Editing a minibinder against an actinomycete monooxygenase

The starting design is a 74-residue minibinder that lays two helices against a monooxygenase from Actinomycetes, or possibly one domain of that enzyme. All structures and effects on binding described here are computed estimates, and none has been measured.

Target sequence: MYVRIVTFALADLSPEDYTAHAEQIAGAFTAWPGLLSKVWLADPATNTYGGVYVFESRDAAQASRETAVFAGLLDSPHFTELSIREFDVLDGPTAVTGGALTGR

Starting binder: SDERFEEMVEFMRRVIEIRVDELEDEDGRVSDEEFDRIEEMLEETIKLFMPEEDRERMEAVLREIVEEYRRRYQ

On binder helix 1, Phe11 sits among target Ile25, Ala28, Phe29, Trp32 and Val69. Binder Arg4, Glu7 and Met8 gather around target Ala68, while binder Arg14 and Ile18 lie over target Gly27, Ala28 and Ala31. On helix 2, Met41, Glu44, Thr45 and Leu48 surround target His21, and binder Phe49 meets target Val69, Gly72 and Phe79.

Each trial edits the incumbent, the best binder so far, and an edit is carried forward only if it improves the prediction.

Trial 1. The edit p.Lys47Arg replaces a helix 2 lysine that only grazes His78, in a target loop. Predicted binding by the variant surpasses that of the starting design, making it the incumbent. Arg47 hydrogen-bonds to target His78. Its guanidinium group probably offers more reach and more ways to donate a bond, with the positive charge preserved.

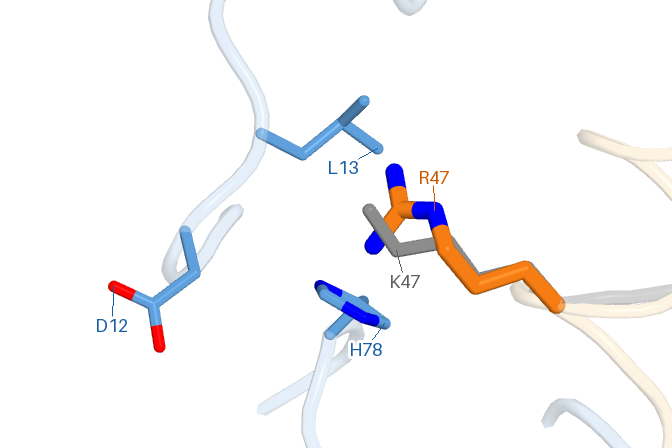
The p.Lys47Arg site near target Asp12, Leu13 and His78, with the old side chain gray, the new one orange and target residues blue. Each close-up shows one of several predicted models, with close polar atoms joined by dashes; the text counts only contacts that most of the models share.

Trial 2. Next, p.Arg47Glu reverses the charge of the residue bonded to target His78. Introducing it sharply lowers predicted affinity. Glu47 finds no stable partner, and binder Val15 and Glu44 lose their packing on target Ile25 and His21, respectively. A shorter, acidic side chain seems ill suited beside this loop.

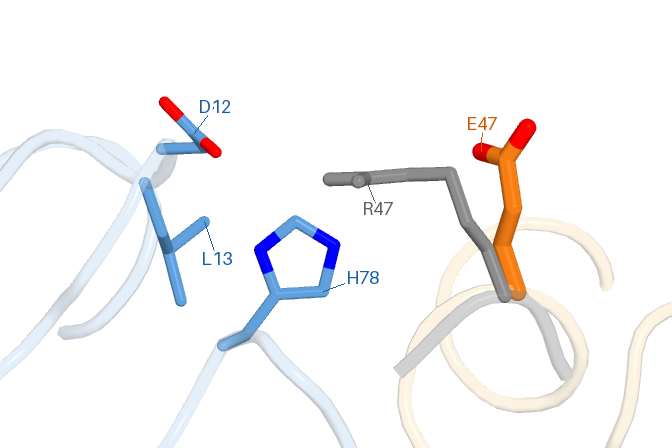
The p.Arg47Glu site near target Asp12, Leu13 and His78.

Trial 3. In helix 1, p.Val15Ser replaces a valine that rests on target Ile25. The prediction is a much worse binder. No reliable bound arrangement emerges, so new contacts cannot be read, but serine plausibly gives up useful nonpolar cover for the isoleucine.

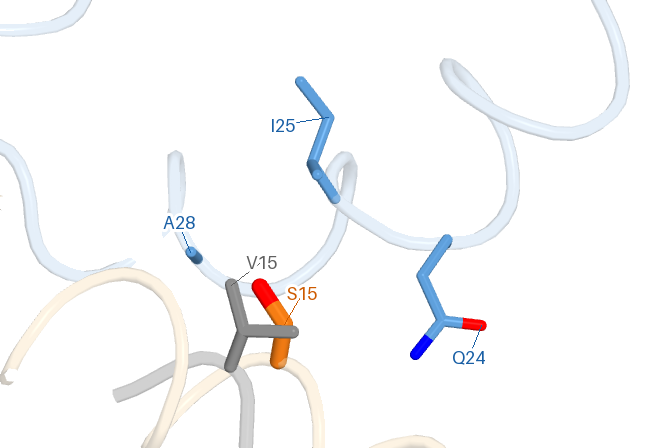
The p.Val15Ser site near target Gln24, Ile25 and Ala28.

Trial 4. The edit p.Arg4Val removes a helix 1 arginine that lies across target Ala68 and Ala71 and forms a salt bridge with Asp75. Modelled binding trails that of the incumbent by far. Val4 keeps only the Ala68 contact, and binder Glu3 comes close to the like-charged target Glu66. Losing both reach and positive charge is probably costly between these acidic target residues.

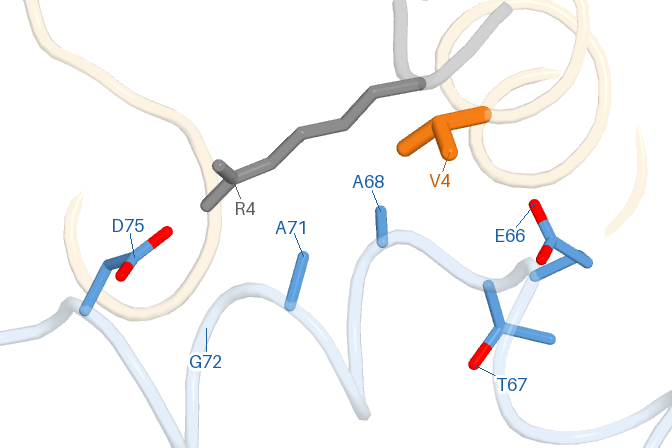
The p.Arg4Val site near target Glu66, Thr67, Ala68, Ala71, Gly72 and Asp75.

Trial 5. With p.Phe11Pro, helix 1 gives up a ring that in the incumbent packs against target Ile25, Ala28 and Val69. The edit greatly lowers computed affinity. The binder shifts, Pro11 meets target Ala28 and Ala31, and although other contacts form, binder Arg4 loses its salt bridge. Proline likely fails to fill the hydrophobic site and may also distort the helix.

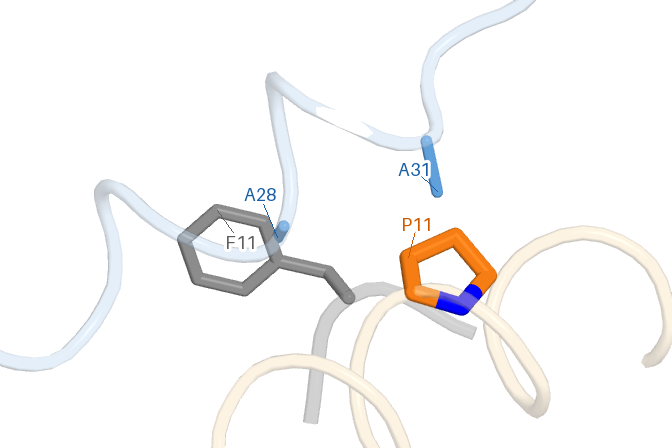
The p.Phe11Pro site near target Ala28 and Ala31, with the old binder laid onto the new pose.

Trial 6. Back on helix 2, p.Arg47His exchanges the arginine bonded to target His78 for a histidine. A far worse binder is predicted. His47 merely brushes His78, suggesting that a short, mostly neutral ring cannot stand in for a long cationic chain.

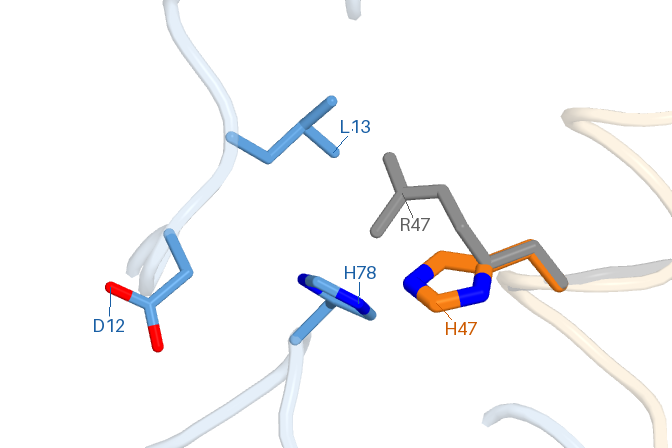
The p.Arg47His site near target Asp12, Leu13 and His78.

Trial 7. The edit p.Arg47Gly removes that same side chain, the partner of target His78, altogether. Expected binding falls well behind the incumbent's. Gly47 makes only faint contact with His78, and binder Glu44 comes off target His21. Glycine offers no side-chain bond and may loosen helix 2.

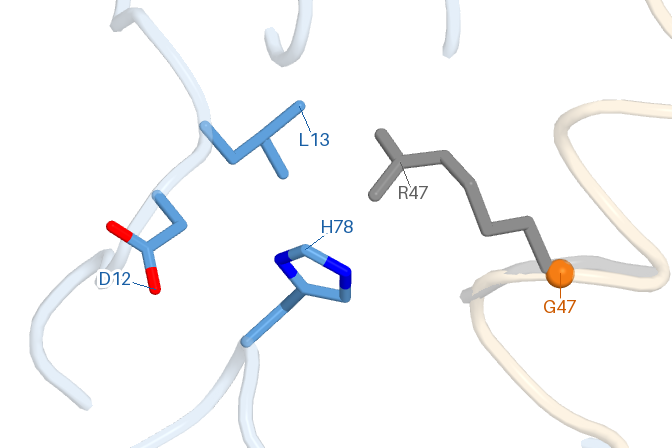
The p.Arg47Gly site near target Asp12, Leu13 and His78.

Trial 8. In helix 1, p.Met8Gln replaces a methionine lying against target Ala68. Introducing it lowers predicted affinity steeply. The binder's placement becomes uncertain. Glutamine is similar in length, so its polar amide may be what suits this nonpolar spot poorly.

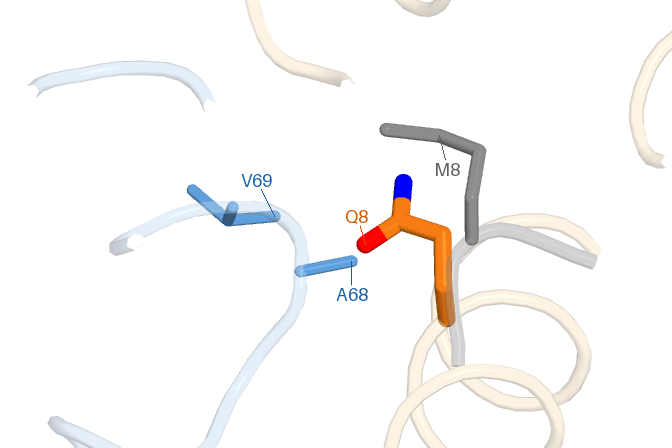
The p.Met8Gln site near target Ala68 and Val69.

Trial 9. The edit p.Thr45Tyr changes a helix 2 threonine that both packs on and hydrogen-bonds to target His21. The computed result is a much worse binder. There is no trustworthy pose to inspect, though a large ring plausibly crowds a space that threonine fits.

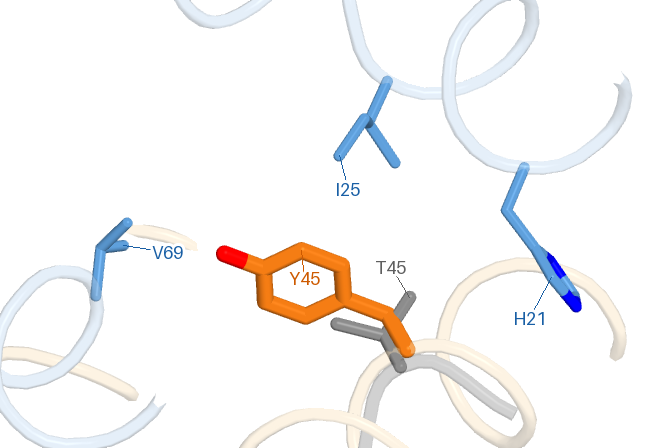
The p.Thr45Tyr site near target His21, Ile25 and Val69.

Trial 10. With p.Met8Leu, the methionine on target Ala68 becomes a branched hydrophobic residue. Predicted binding trails the incumbent's widely. Leu8 still touches Ala68, and binder Phe49 gains target His21. However, the Arg4 salt bridge disappears, as does the packing of binder Glu7 on target Thr67 and binder Thr45 on His21. Hydrophobicity alone appears insufficient, and methionine's slender, flexible shape may matter too.

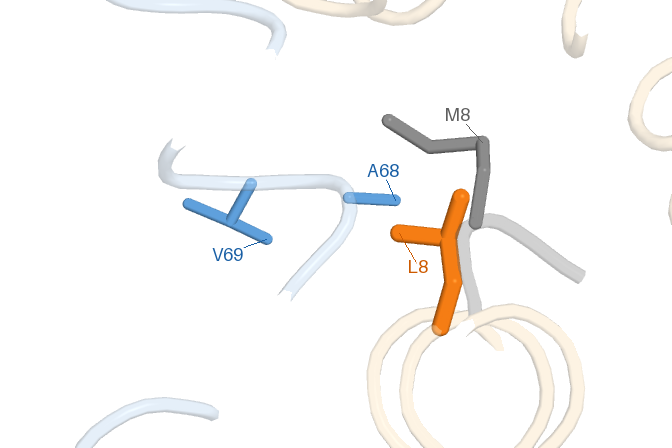
The p.Met8Leu site near target Ala68 and Val69.

Trial 11. Further along helix 1, p.Ile18Ser replaces an isoleucine resting on target Gly27 and Ala28. The edit raises predicted affinity and joins Arg47 in the incumbent. Ser18 touches only Gly27, so added contact does not explain the gain. Perhaps a small residue lets the helices of binder and target sit together more comfortably.

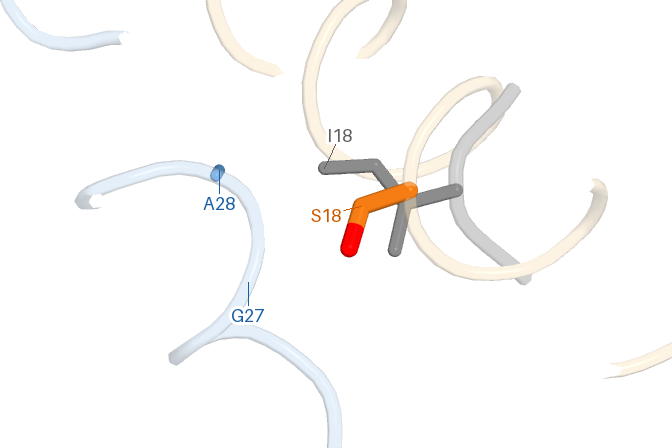
The p.Ile18Ser site near target Gly27 and Ala28.

Trial 12. The edit p.Val15Ser returns, now alongside Ser18, again replacing the valine on target Ile25. The prediction is a far worse binder. Ser15 hydrogen-bonds to target Gln24, including its backbone, but leaves Ile25. Helix 2 gains some packing while binder Glu44 loses target His21. The new polar bonds apparently cannot repay the lost hydrophobic contact.

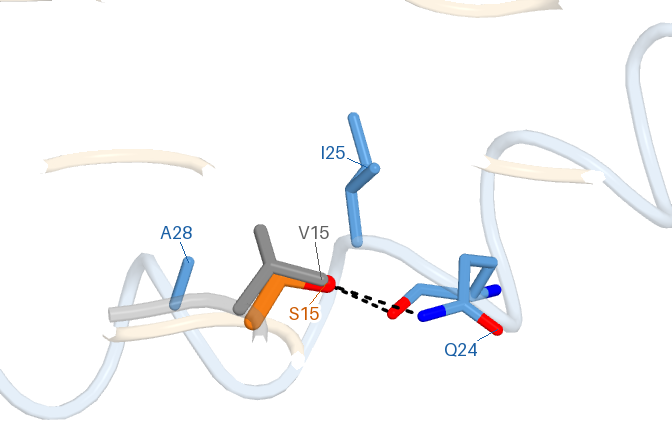
The p.Val15Ser site in the Ser18 binder, near target Gln24, Ile25 and Ala28.

Trial 13. In helix 2, p.Ile38Met alters a residue with no lasting target contact. Modelled binding falls far short of the incumbent's. Met38 has no steady partner either. Binder Arg19 bonds to target Gln24 and binder Met41 reaches target Ala20, while binder Glu7 and Glu44 lose packing. The cause is unclear, but may lie in the binder's internal packing.

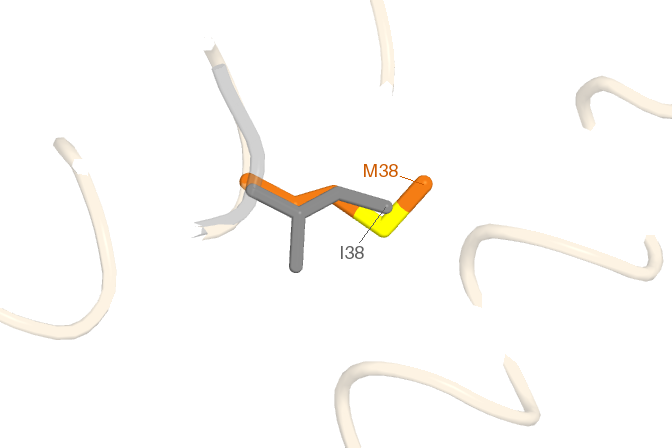
The p.Ile38Met site, with no target residue close enough to be drawn.

Trial 14. The edit p.Arg4Gln puts a neutral polar residue in place of the arginine that spans target Ala68 and Ala71 and pairs with Asp75. Introducing it greatly lowers expected affinity. Gln4 only skims target Glu66, Ala68 and Ala71, and binder Glu44 loses target His21. As with valine, the missing charge and reach are the likely cause.

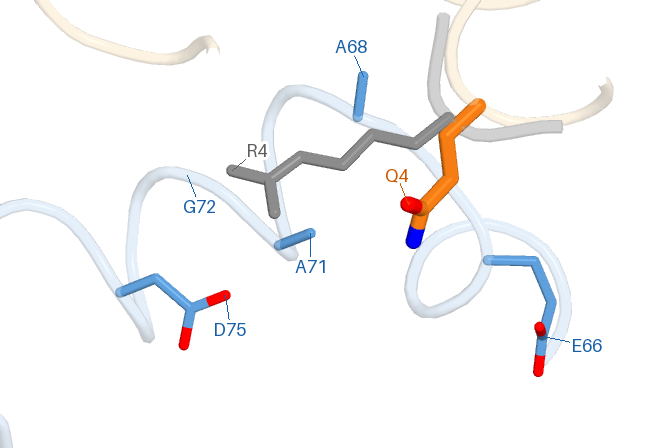
The p.Arg4Gln site near target Glu66, Ala68, Ala71, Gly72 and Asp75.

Trial 15. With p.Arg47Tyr, an aromatic residue replaces the arginine, which in this incumbent only lightly touches target His78. A much worse binder is predicted. Tyr47 both packs on and hydrogen-bonds to His78. Yet, despite some gains elsewhere, binder Glu7, Phe11 and Met41 lose packing on target Thr67, Ile25 and His21, respectively. A bond to His78 is evidently not enough, and arginine's charge and flexibility may count for more.

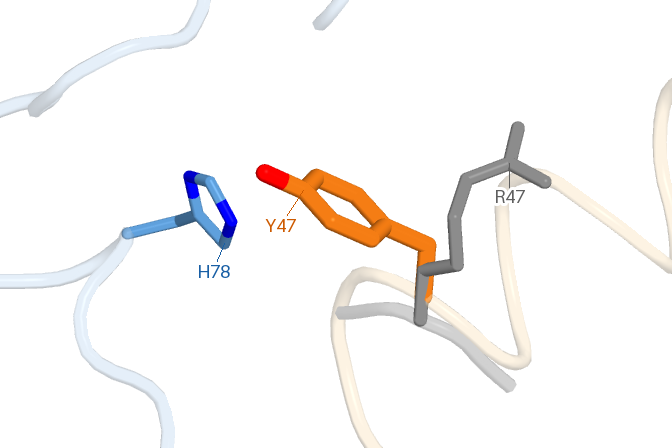
The p.Arg47Tyr site near target His78.

Trial 16. The edit p.Glu7Asp shortens a helix 1 glutamate that packs on target Thr67 and hydrogen-bonds to the backbone of Ala68. Predicted binding surpasses that of the incumbent, and the edit is kept. Asp7 preserves both interactions and also packs on Ala68, as glutamate does in the starting design. The shorter chain may hold its carboxylate in place with less freedom to lose.

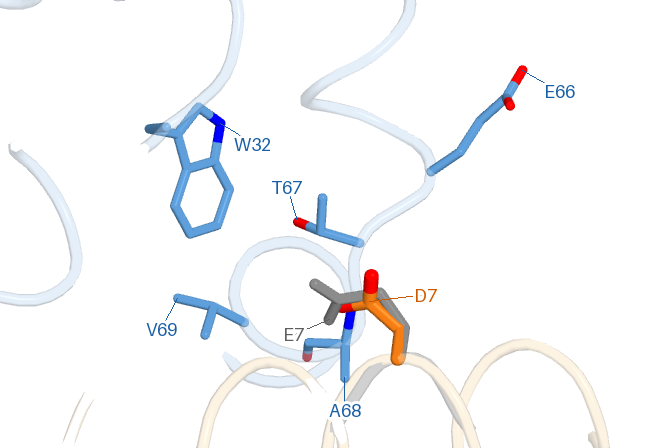
The p.Glu7Asp site near target Trp32, Glu66, Thr67, Ala68 and Val69.

The best design carries p.Glu7Asp, p.Ile18Ser and p.Lys47Arg. It is predicted to bind far better than the start, with a confidently modelled interface.

Final binder: SDERFEDMVEFMRRVIESRVDELEDEDGRVSDEEFDRIEEMLEETIRLFMPEEDRERMEAVLREIVEEYRRRYQ

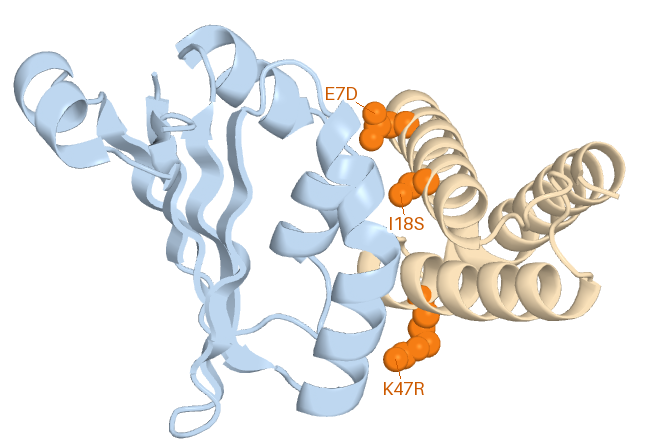
The final complex, with the target pale blue, the binder pale orange and side chains that differ from the start as orange spheres.

Against this target, the predictions favor a hydrophobic center with well-fitted polar residues around it. On binder helix 1, that means Phe11 in the nonpolar site around target Ile25 and Val69, Val15 on target Ile25 and flexible Met8 on target Ala68. Around them, the binder does best with Arg4 reaching target Asp75, short acidic Asp7 at the target Ala68 backbone and small Ser18 over target Gly27.

On helix 2, the predictions favor compact Thr45 at target His21, long cationic Arg47 beside target His78, and isoleucine kept at position 38. Binder Met41, Glu44, Leu48 and Phe49 also carry the interface, though no trial tests them. The changes to avoid are polar residues at binder positions 8 and 15, leucine at 8, proline at 11, bulk at 45 and loss of positive charge at 4 or 47, even when the replacement makes a new hydrogen bond.